The target is an iron-containing alcohol dehydrogenase from Eubacteriales.

Target sequence: MKQALNLPKKIYFKTGSAPVALRELSDIYHCNRALLITDPKLYLAGVAAPVVDQLRHQGIRVAEYFTIGETVSYEDLRGALPKLNEFQPDVILGVGGENALSAAKALLALYVDSELDLTAAADDSHLIPACDKAKLVLIAADCTSGAQTSPFAVLKDDEGEIRVLKSIYLLPELSITDADFTQWLTAEGIKNGALKVLSFAVRTYLDPNCTEFTNGLLVDAISLLLKDTKAAMHGNPAAREHLHNAAALVGAACGSVLDTVTTDLPNFPTNEERPTGDNDIRCANLAEQLGFHDCRAFLANCDALAML

Starting minibinder sequence: MDEDLRDFLKDRPNPEEVLRKLEKAKADYRAGKIDIIELAERFLKIFEETGPGDEAIEVAVRQFQRFKREFAAEN

Here is the predicted structure of the unmutated complex.
Amino acid sequence: MKQALNLPKKIYFKTGSAPVALRELSDIYHCNRALLITDPKLYLAGVAAPVVDQLRHQGIRVAEYFTIGETVSYEDLRGALPKLNEFQPDVILGVGGENALSAAKALLALYVDSELDLTAAADDSHLIPACDKAKLVLIAADCTSGAQTSPFAVLKDDEGEIRVLKSIYLLPELSITDADFTQWLTAEGIKNGALKVLSFAVRTYLDPNCTEFTNGLLVDAISLLLKDTKAAMHGNPAAREHLHNAAALVGAACGSVLDTVTTDLPNFPTNEERPTGDNDIRCANLAEQLGFHDCRAFLANCDALAML
Amino acid sequence: MDEDLRDFLKDRPNPEEVLRKLEKAKADYRAGKIDIIELAERFLKIFEETGPGDEAIEVAVRQFQRFKREFAAEN
Repeated sequence: MKQALNLPKKIYFKTGSAPVALRELSDIYHCNRALLITDPKLYLAGVAAPVVDQLRHQGIRVAEYFTIGETVSYEDLRGALPKLNEFQPDVILGVGGENALSAAKALLALYVDSELDLTAAADDSHLIPACDKAKLVLIAADCTSGAQTSPFAVLKDDEGEIRVLKSIYLLPELSITDADFTQWLTAEGIKNGALKVLSFAVRTYLDPNCTEFTNGLLVDAISLLLKDTKAAMHGNPAAREHLHNAAALVGAACGSVLDTVTTDLPNFPTNEERPTGDNDIRCANLAEQLGFHDCRAFLANCDALAML
Repeated sequence: MDEDLRDFLKDRPNPEEVLRKLEKAKADYRAGKIDIIELAERFLKIFEETGPGDEAIEVAVRQFQRFKREFAAEN
């Protein structure tokens, strides 16, 4: 992992690209059955409806599962297994935020091995199997995690503890970052997502495993977040696309750098986590690449974003 | 009250509070005070606080869809 950059097979990243990307399922992959995973809020809001409609128009049968919490639980996943195993999809399609995308990834693994111990798999990625039975397709509907481009799945076990899977087998065949799917986000949702992704990007850059193959993605993502979050909160279409892409850039970088991820709302380097030693040097380099005088100036700008 | 909602509420505490919260959410949406996303969030919260997880979500979805049809017919 740390000696390789592992990415989704293909990343679509333009506003309006989802309809184009979904044509591949009929025209290239010749898929017949898609299981669509989303969450109840997005299902009710109709965010997934255009995807379902288009796939059915392409001659693809679609089953839906949306009974998942804000963090997908083992119970949510077990609840999906009867439909998964009866329907026998050749596409598992996640539409949503980190919960729905993590659910799609975990269900892909459970589709191969329904007895997979997810907690053991979180501790040992070798337990996560490759899947020949279905393609994984991920459509991000928020800008909070970069889950559409990352090898991580964030789950909640039966005791309420967070368990994070990591595997190259959880990377999608098609990753779709189309800002048309973000129209449901509020200004506050955009700000909170931007802070979460910014924190994730900074933590990834400061990790000693960050290399020139990943640092450029992270620097560009951080620049977009600092520059465009306010405009995105006010509805600027280009800024919304930039934030959505920033999350995808971070997701693409993090799997080659980090062994796990945090689900907490923004946790920038604070007094307790302020860079020291080698990390202080890395923060100074990051600040310089972003055009700030020093790390203190950079972190002040991150704090100012939190206050928007 | 339709049969689906009546069946869900018949063994629950405080069915009148659930109805009041639903009517307030609908009224706020009609008045333009909340958008469709916030309405969905309120429906889900109301039912999930009232009954068990999967059943509550399914009832919330059906009640929300019923309201959307009613709203479309009004406009």

However plausible they look, all structures and binding effects here are computed, not measured.

## Round 1: A40Y

A40Y puts an aromatic ring on the binder's third helix, where alanine rests against target L44. After this substitution, the predicted affinity is lower. The variant has no reliable placement on the target, perhaps because tyrosine cannot fit where a methyl group did. The starting design remains the template, the best design so far.

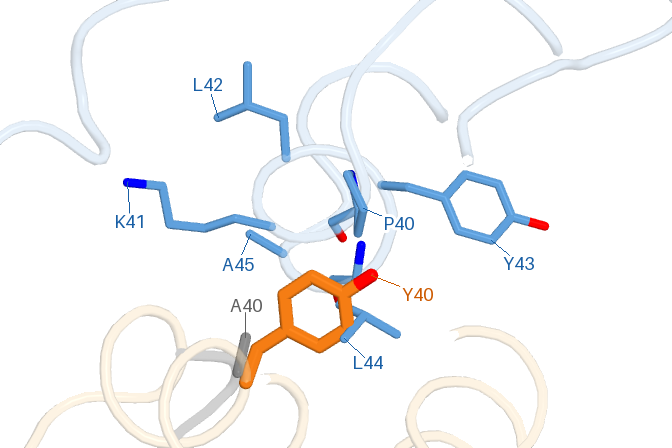
A40Y laid onto the template's pose near target K41, L44 and A45, with the old side chain gray, the new one orange and target residues blue. These views use one predicted model apiece and draw its polar contacts as dashes; some don't hold up in repeat predictions, and the text doesn't count them.

## Round 2: A40M

A40M replaces the same alanine against target L44 with a long, flexible side chain. The variant's predicted affinity sinks below the template's. Again no convincing complex emerges, suggesting that flexibility does not make up for the added volume.

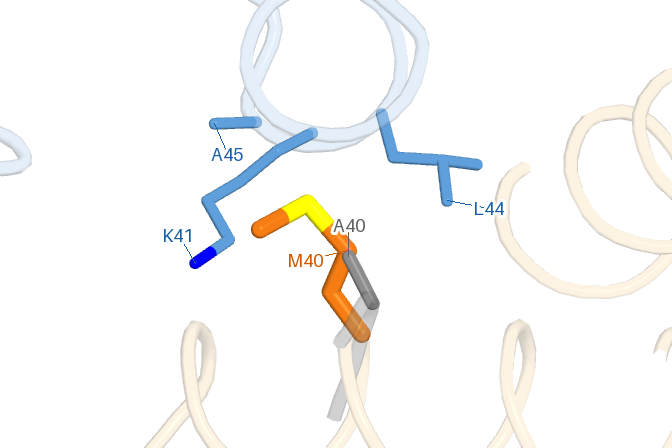
A40M beside target K41, L44 and A45.

## Round 3: V61I

On the binder's fourth helix, V61I adds a carbon to a valine nestled against target Y43, L44 and F66. Introducing it is expected to lower binding. The binder's position becomes uncertain, so valine may already fill this hydrophobic patch.

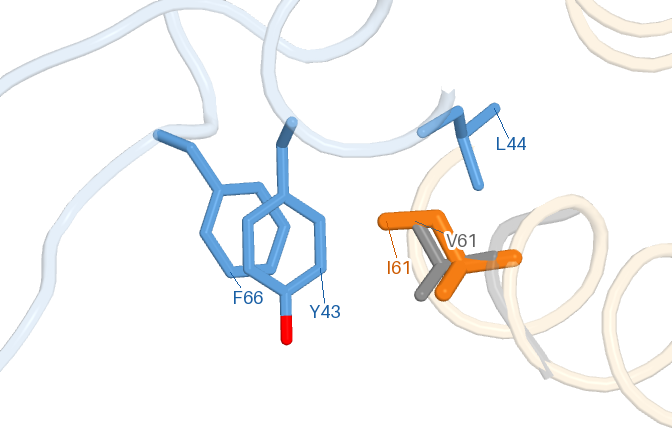
V61I with target Y43, L44 and F66.

## Round 4: I37V

I37V trims a third-helix isoleucine that touches target K41, A45 and W184. The modelled interaction benefits greatly, and this variant becomes the template.

Valine keeps only the W184 contact. Elsewhere, binder E58 now meets target T67, while binder L44 loses touch with target L44. The shorter side chain may let the helices settle more comfortably, though the contacts alone do not explain so large a gain.

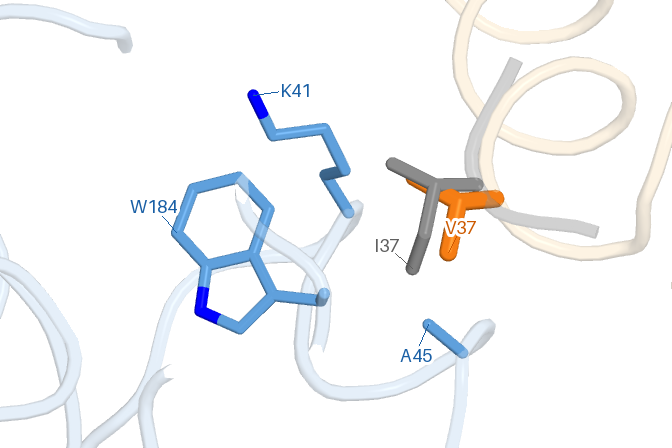
I37V with target K41, A45 and W184.

## Round 5: E41Q

Binder E41, on the third helix, lies against target K41 and forms a salt bridge with it. E41Q keeps roughly the shape but removes the charge. After this substitution, the computed affinity is far lower. No dependable binding arrangement remains, which points to the charge pair as an anchor.

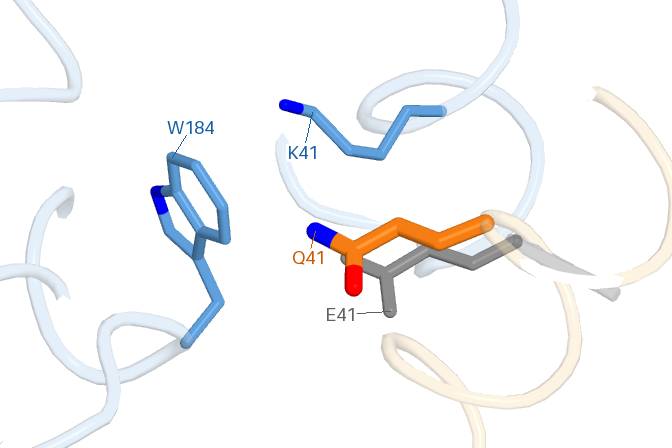
E41Q near target K41 and W184.

## Round 6: I57A

I57A cuts back a fourth-helix isoleucine that sits against target P40 and T67. The variant's predicted affinity falls far below the template's. The binder cannot be placed with confidence, probably because alanine is too short to cover the proline ring and the threonine methyl group.

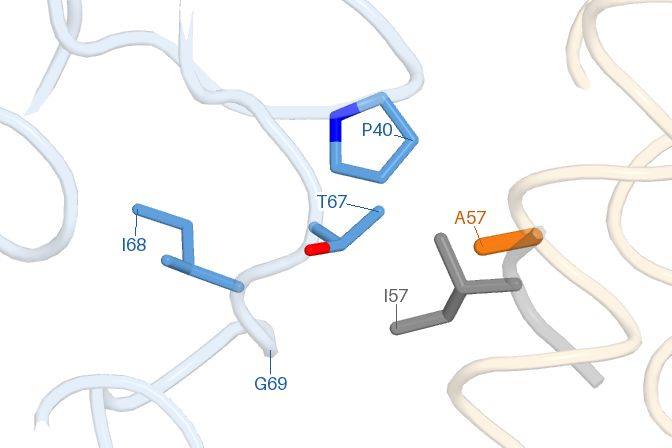
I57A with target P40, T67, I68 and G69.

## Round 7: V37W

V37W puts a tryptophan where the binder's valine meets target W184. Introducing it is predicted to lower binding sharply. The complex is poorly defined, giving no evidence that the two indoles stack. A site that prefers valine to isoleucine likely has no room for such a ring.

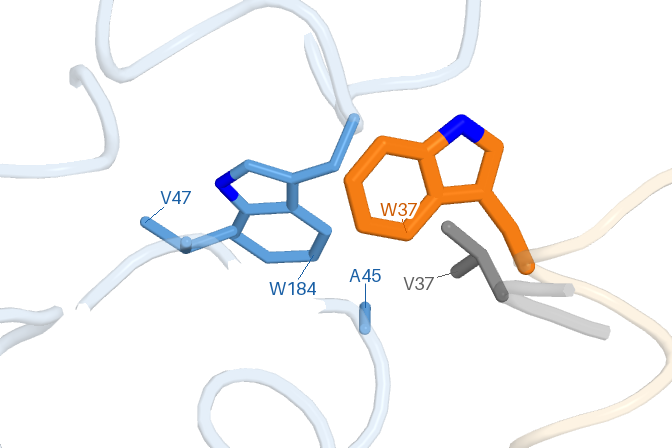
V37W near target A45, V47 and W184.

## Round 8: E41H

E41H exchanges the glutamate paired with target K41 for histidine. The modelled interaction suffers badly. The variant finds no clear docking position, and a mostly neutral imidazole is presumably a poor substitute for a carboxylate beside lysine.

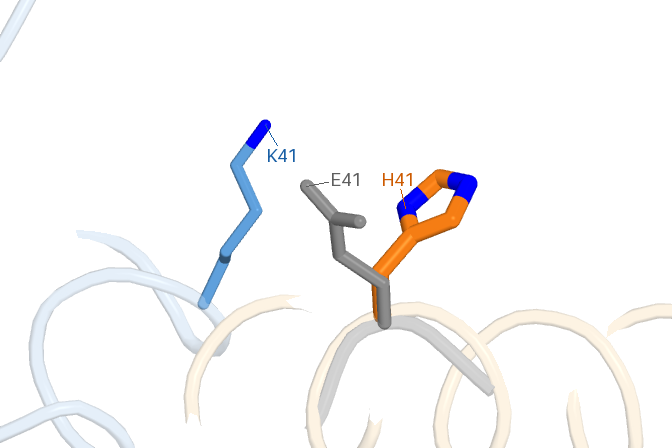
E41H beside target K41.

## Round 9: E41M

E41M replaces that same partner of target K41 with a nonpolar chain of similar reach. After this substitution, the expected affinity is much lower. Methionine still lies along K41, but the salt bridge is gone, as is the contact between binder E58 and target T67. Packing against the lysine is apparently not enough without the opposite charge.

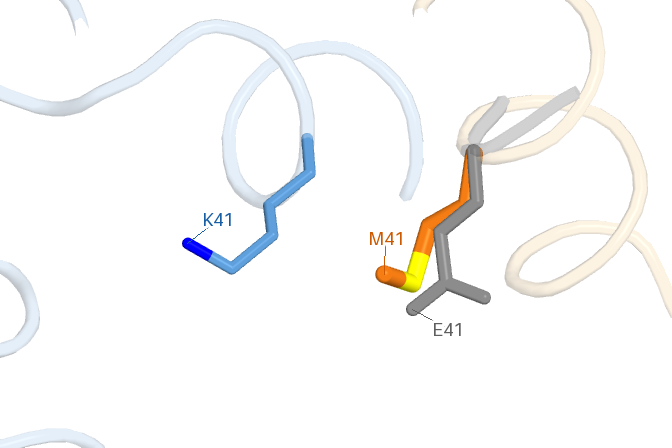
E41M beside target K41.

## Round 10: I57V

I57V removes one carbon from the isoleucine touching target P40 and T67. The variant's computed affinity drops below the template's. Valine reaches both residues, although binder E58 loses contact with target T67. Together with the larger loss for alanine, this suggests that the site rewards isoleucine's full volume.

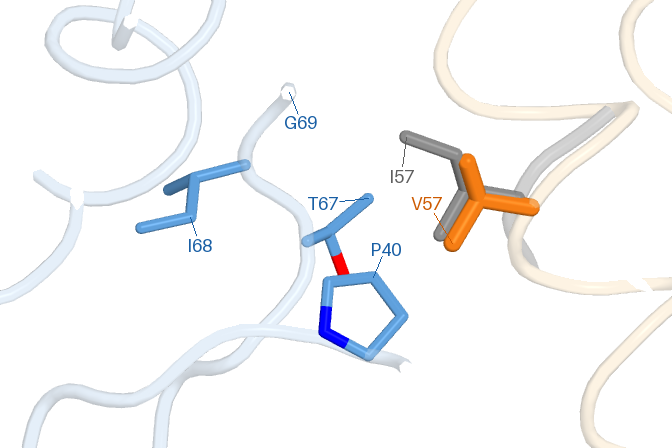
I57V with target P40, T67, I68 and G69.

## Round 11: V61W

In the current template, binder V61 contacts target L44 and F66, and V61W greatly enlarges it. Introducing the tryptophan is expected to weaken binding severely. As with isoleucine, no trustworthy bound structure results, consistent with a space too tight for anything much beyond valine.

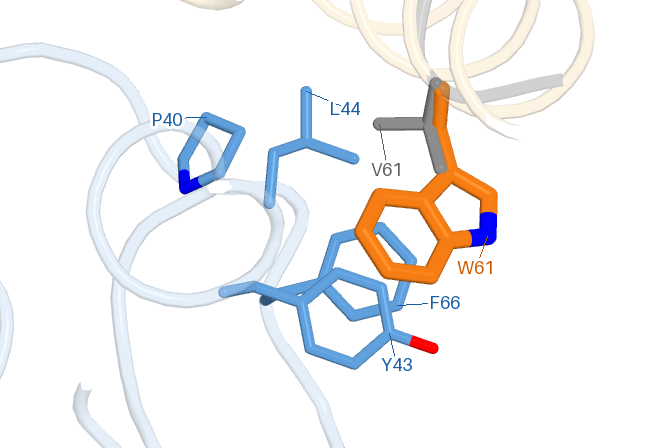
V61W laid onto the template's pose, with target P40, Y43, L44 and F66.

## Round 12: D54Q

Binder D54, on the fourth helix, touches target T67 and lies near the like charges of target E75 and D76. D54Q makes it neutral and longer. The predicted interaction benefits, and the template now carries I37V+D54Q.

Glutamine keeps the T67 contact and hydrogen-bonds to target Y65 and the T67 backbone, while binder E58 leaves T67. Both the new bonds and relief from charge repulsion could contribute.

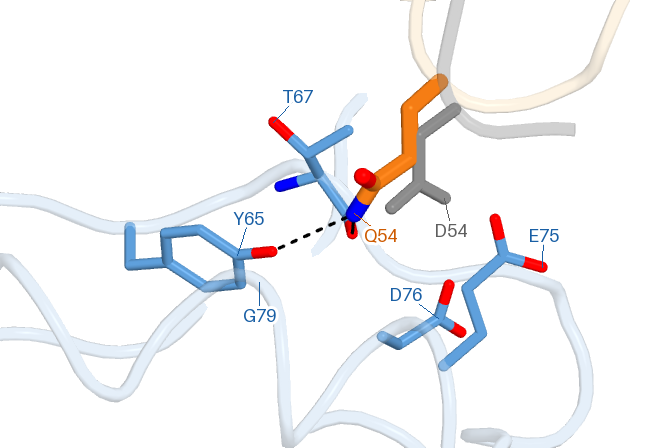
D54Q among target Y65, T67, E75 and D76.

## Round 13: I36M

I36M alters a third-helix isoleucine that only grazes target L44 and A45. After this substitution, the modelled affinity is lower. Methionine makes no persistent contact with the target. The stiffer, branched isoleucine may hold this edge in better order, but such light contacts are thin evidence.

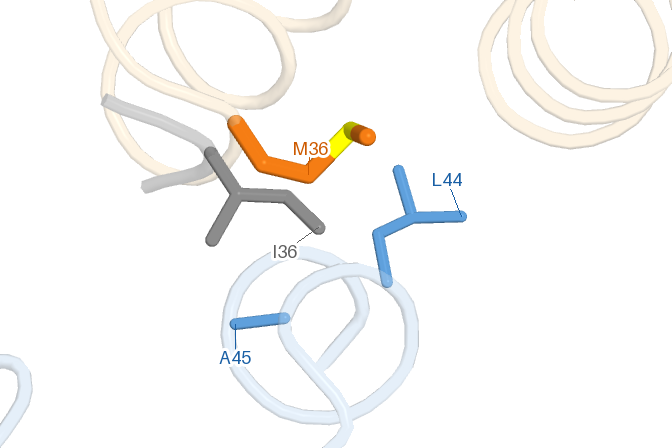
I36M near target L44 and A45.

## Round 14: Q54R

Q54R puts a positive charge in place of the glutamine bonded to target Y65 and the T67 backbone. The variant's predicted affinity stays about level with the template's, and glutamine is retained. Arginine preserves the Y65 bond and the T67 packing but loses the backbone bond. Attraction to nearby target E75 and D76 might offset that loss, although no salt bridge appears.

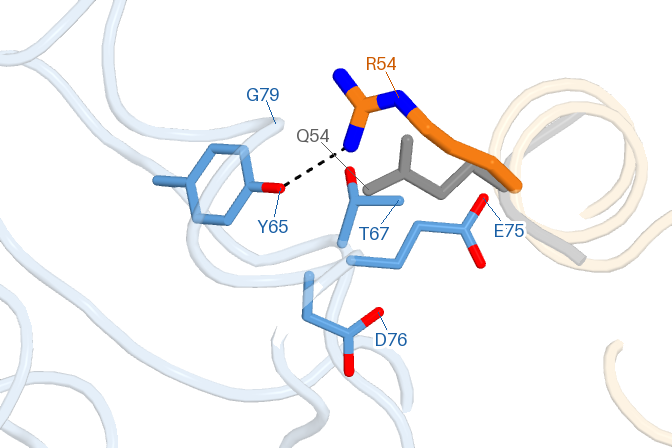
Q54R among target Y65, T67, E75 and D76.

## Round 15: A40V

A40V modestly enlarges the binder alanine facing target L44. Introducing it is predicted to lower binding. Valine touches target K41 as well as L44, but the added contact may amount to crowding, which would also fit the tyrosine and methionine results.

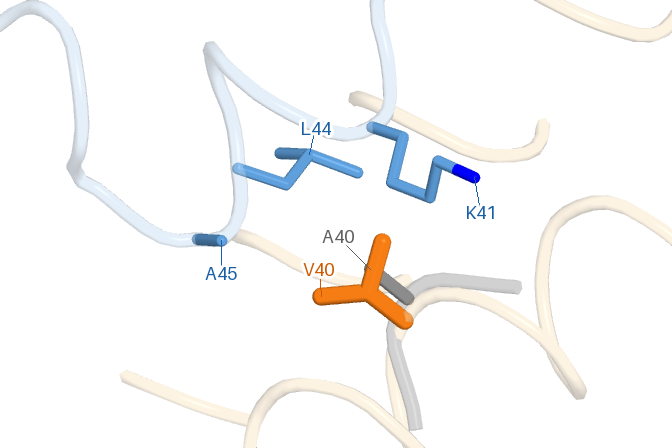
A40V beside target K41, L44 and A45.

## Round 16: V37N

V37N swaps the valine against target W184 for a polar residue of similar size. The computed interaction suffers heavily. Asparagine merely brushes target A45 and W184. Small size evidently does not suffice here, as the indole seems to need a nonpolar partner.

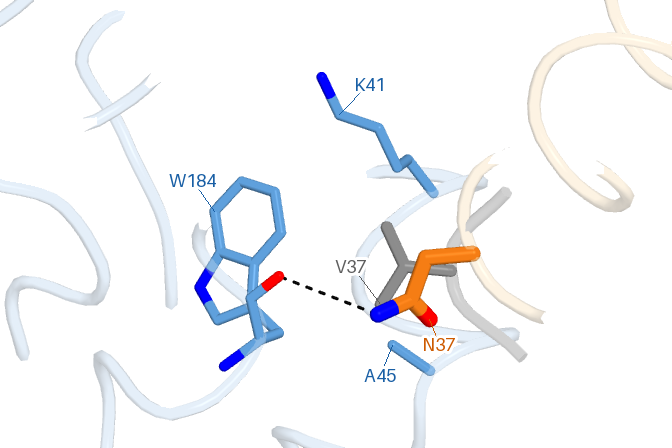
V37N with target K41, A45 and W184.

## Round 17: I46T

I46T places a smaller, more polar residue at a third-helix position with no lasting target contact. After this substitution, the predicted affinity is higher, and it joins the template. Threonine makes no stable contact either, so the contacts do not explain the gain. An indirect effect on the binder's own helix packing is possible.

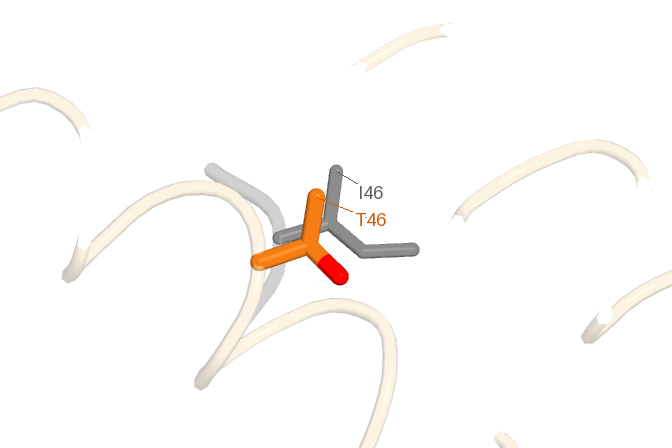
I46T, with no target residue close enough to be drawn.

## What the target wants

The best design is I37V+D54Q+I46T, with a confidently modelled interface and far better predicted binding than the start.

Its sequence: MDEDLRDFLKDRPNPEEVLRKLEKAKADYRAGKIDIVELAERFLKTFEETGPGQEAIEVAVRQFQRFKREFAAEN

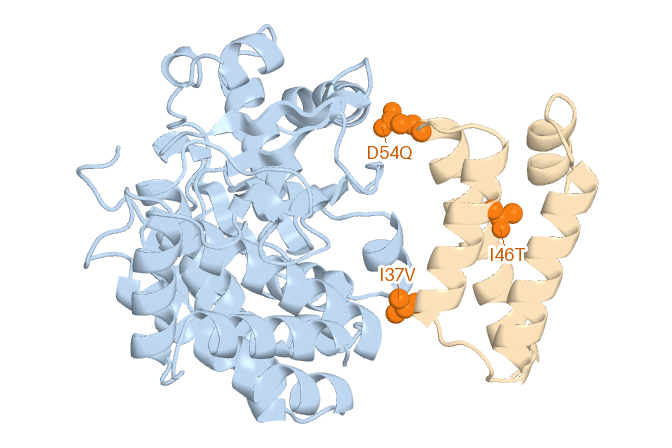
The final complex, with the target pale blue, the binder pale orange and the side chains of I37V+D54Q+I46T as orange spheres.

The predictions favor a closely fitted nonpolar face on the binder's third and fourth helices. Binder A40, V61 and F64 gather around target L44, with V61 also reaching target F66. Binder I57 covers target P40 and T67, binder V37 meets target W184, and binder I36 rests on target A45. Binder L44 lies against target P40 and K41, though neither it nor F64 is varied here.

Size appears to matter as much as hydrophobicity. Among the residues tried, the predictions prefer alanine at binder position 40, valine at 37 and 61, and isoleucine at 36 and 57. They disfavor extra bulk at 37, 40 and 61, a polar amide at 37, and shortening at 57.

Among the binder's polar positions, they favor glutamate at 41 over every replacement tried, probably for its pairing with target K41, although that contact is not prominent in the final model. At 54, they favor a longer hydrogen-bonding residue, glutamine or arginine, that reaches target Y65 without bringing negative charge near target E75 and D76. Away from the interface, they prefer threonine to isoleucine at binder position 46, for reasons that remain unclear.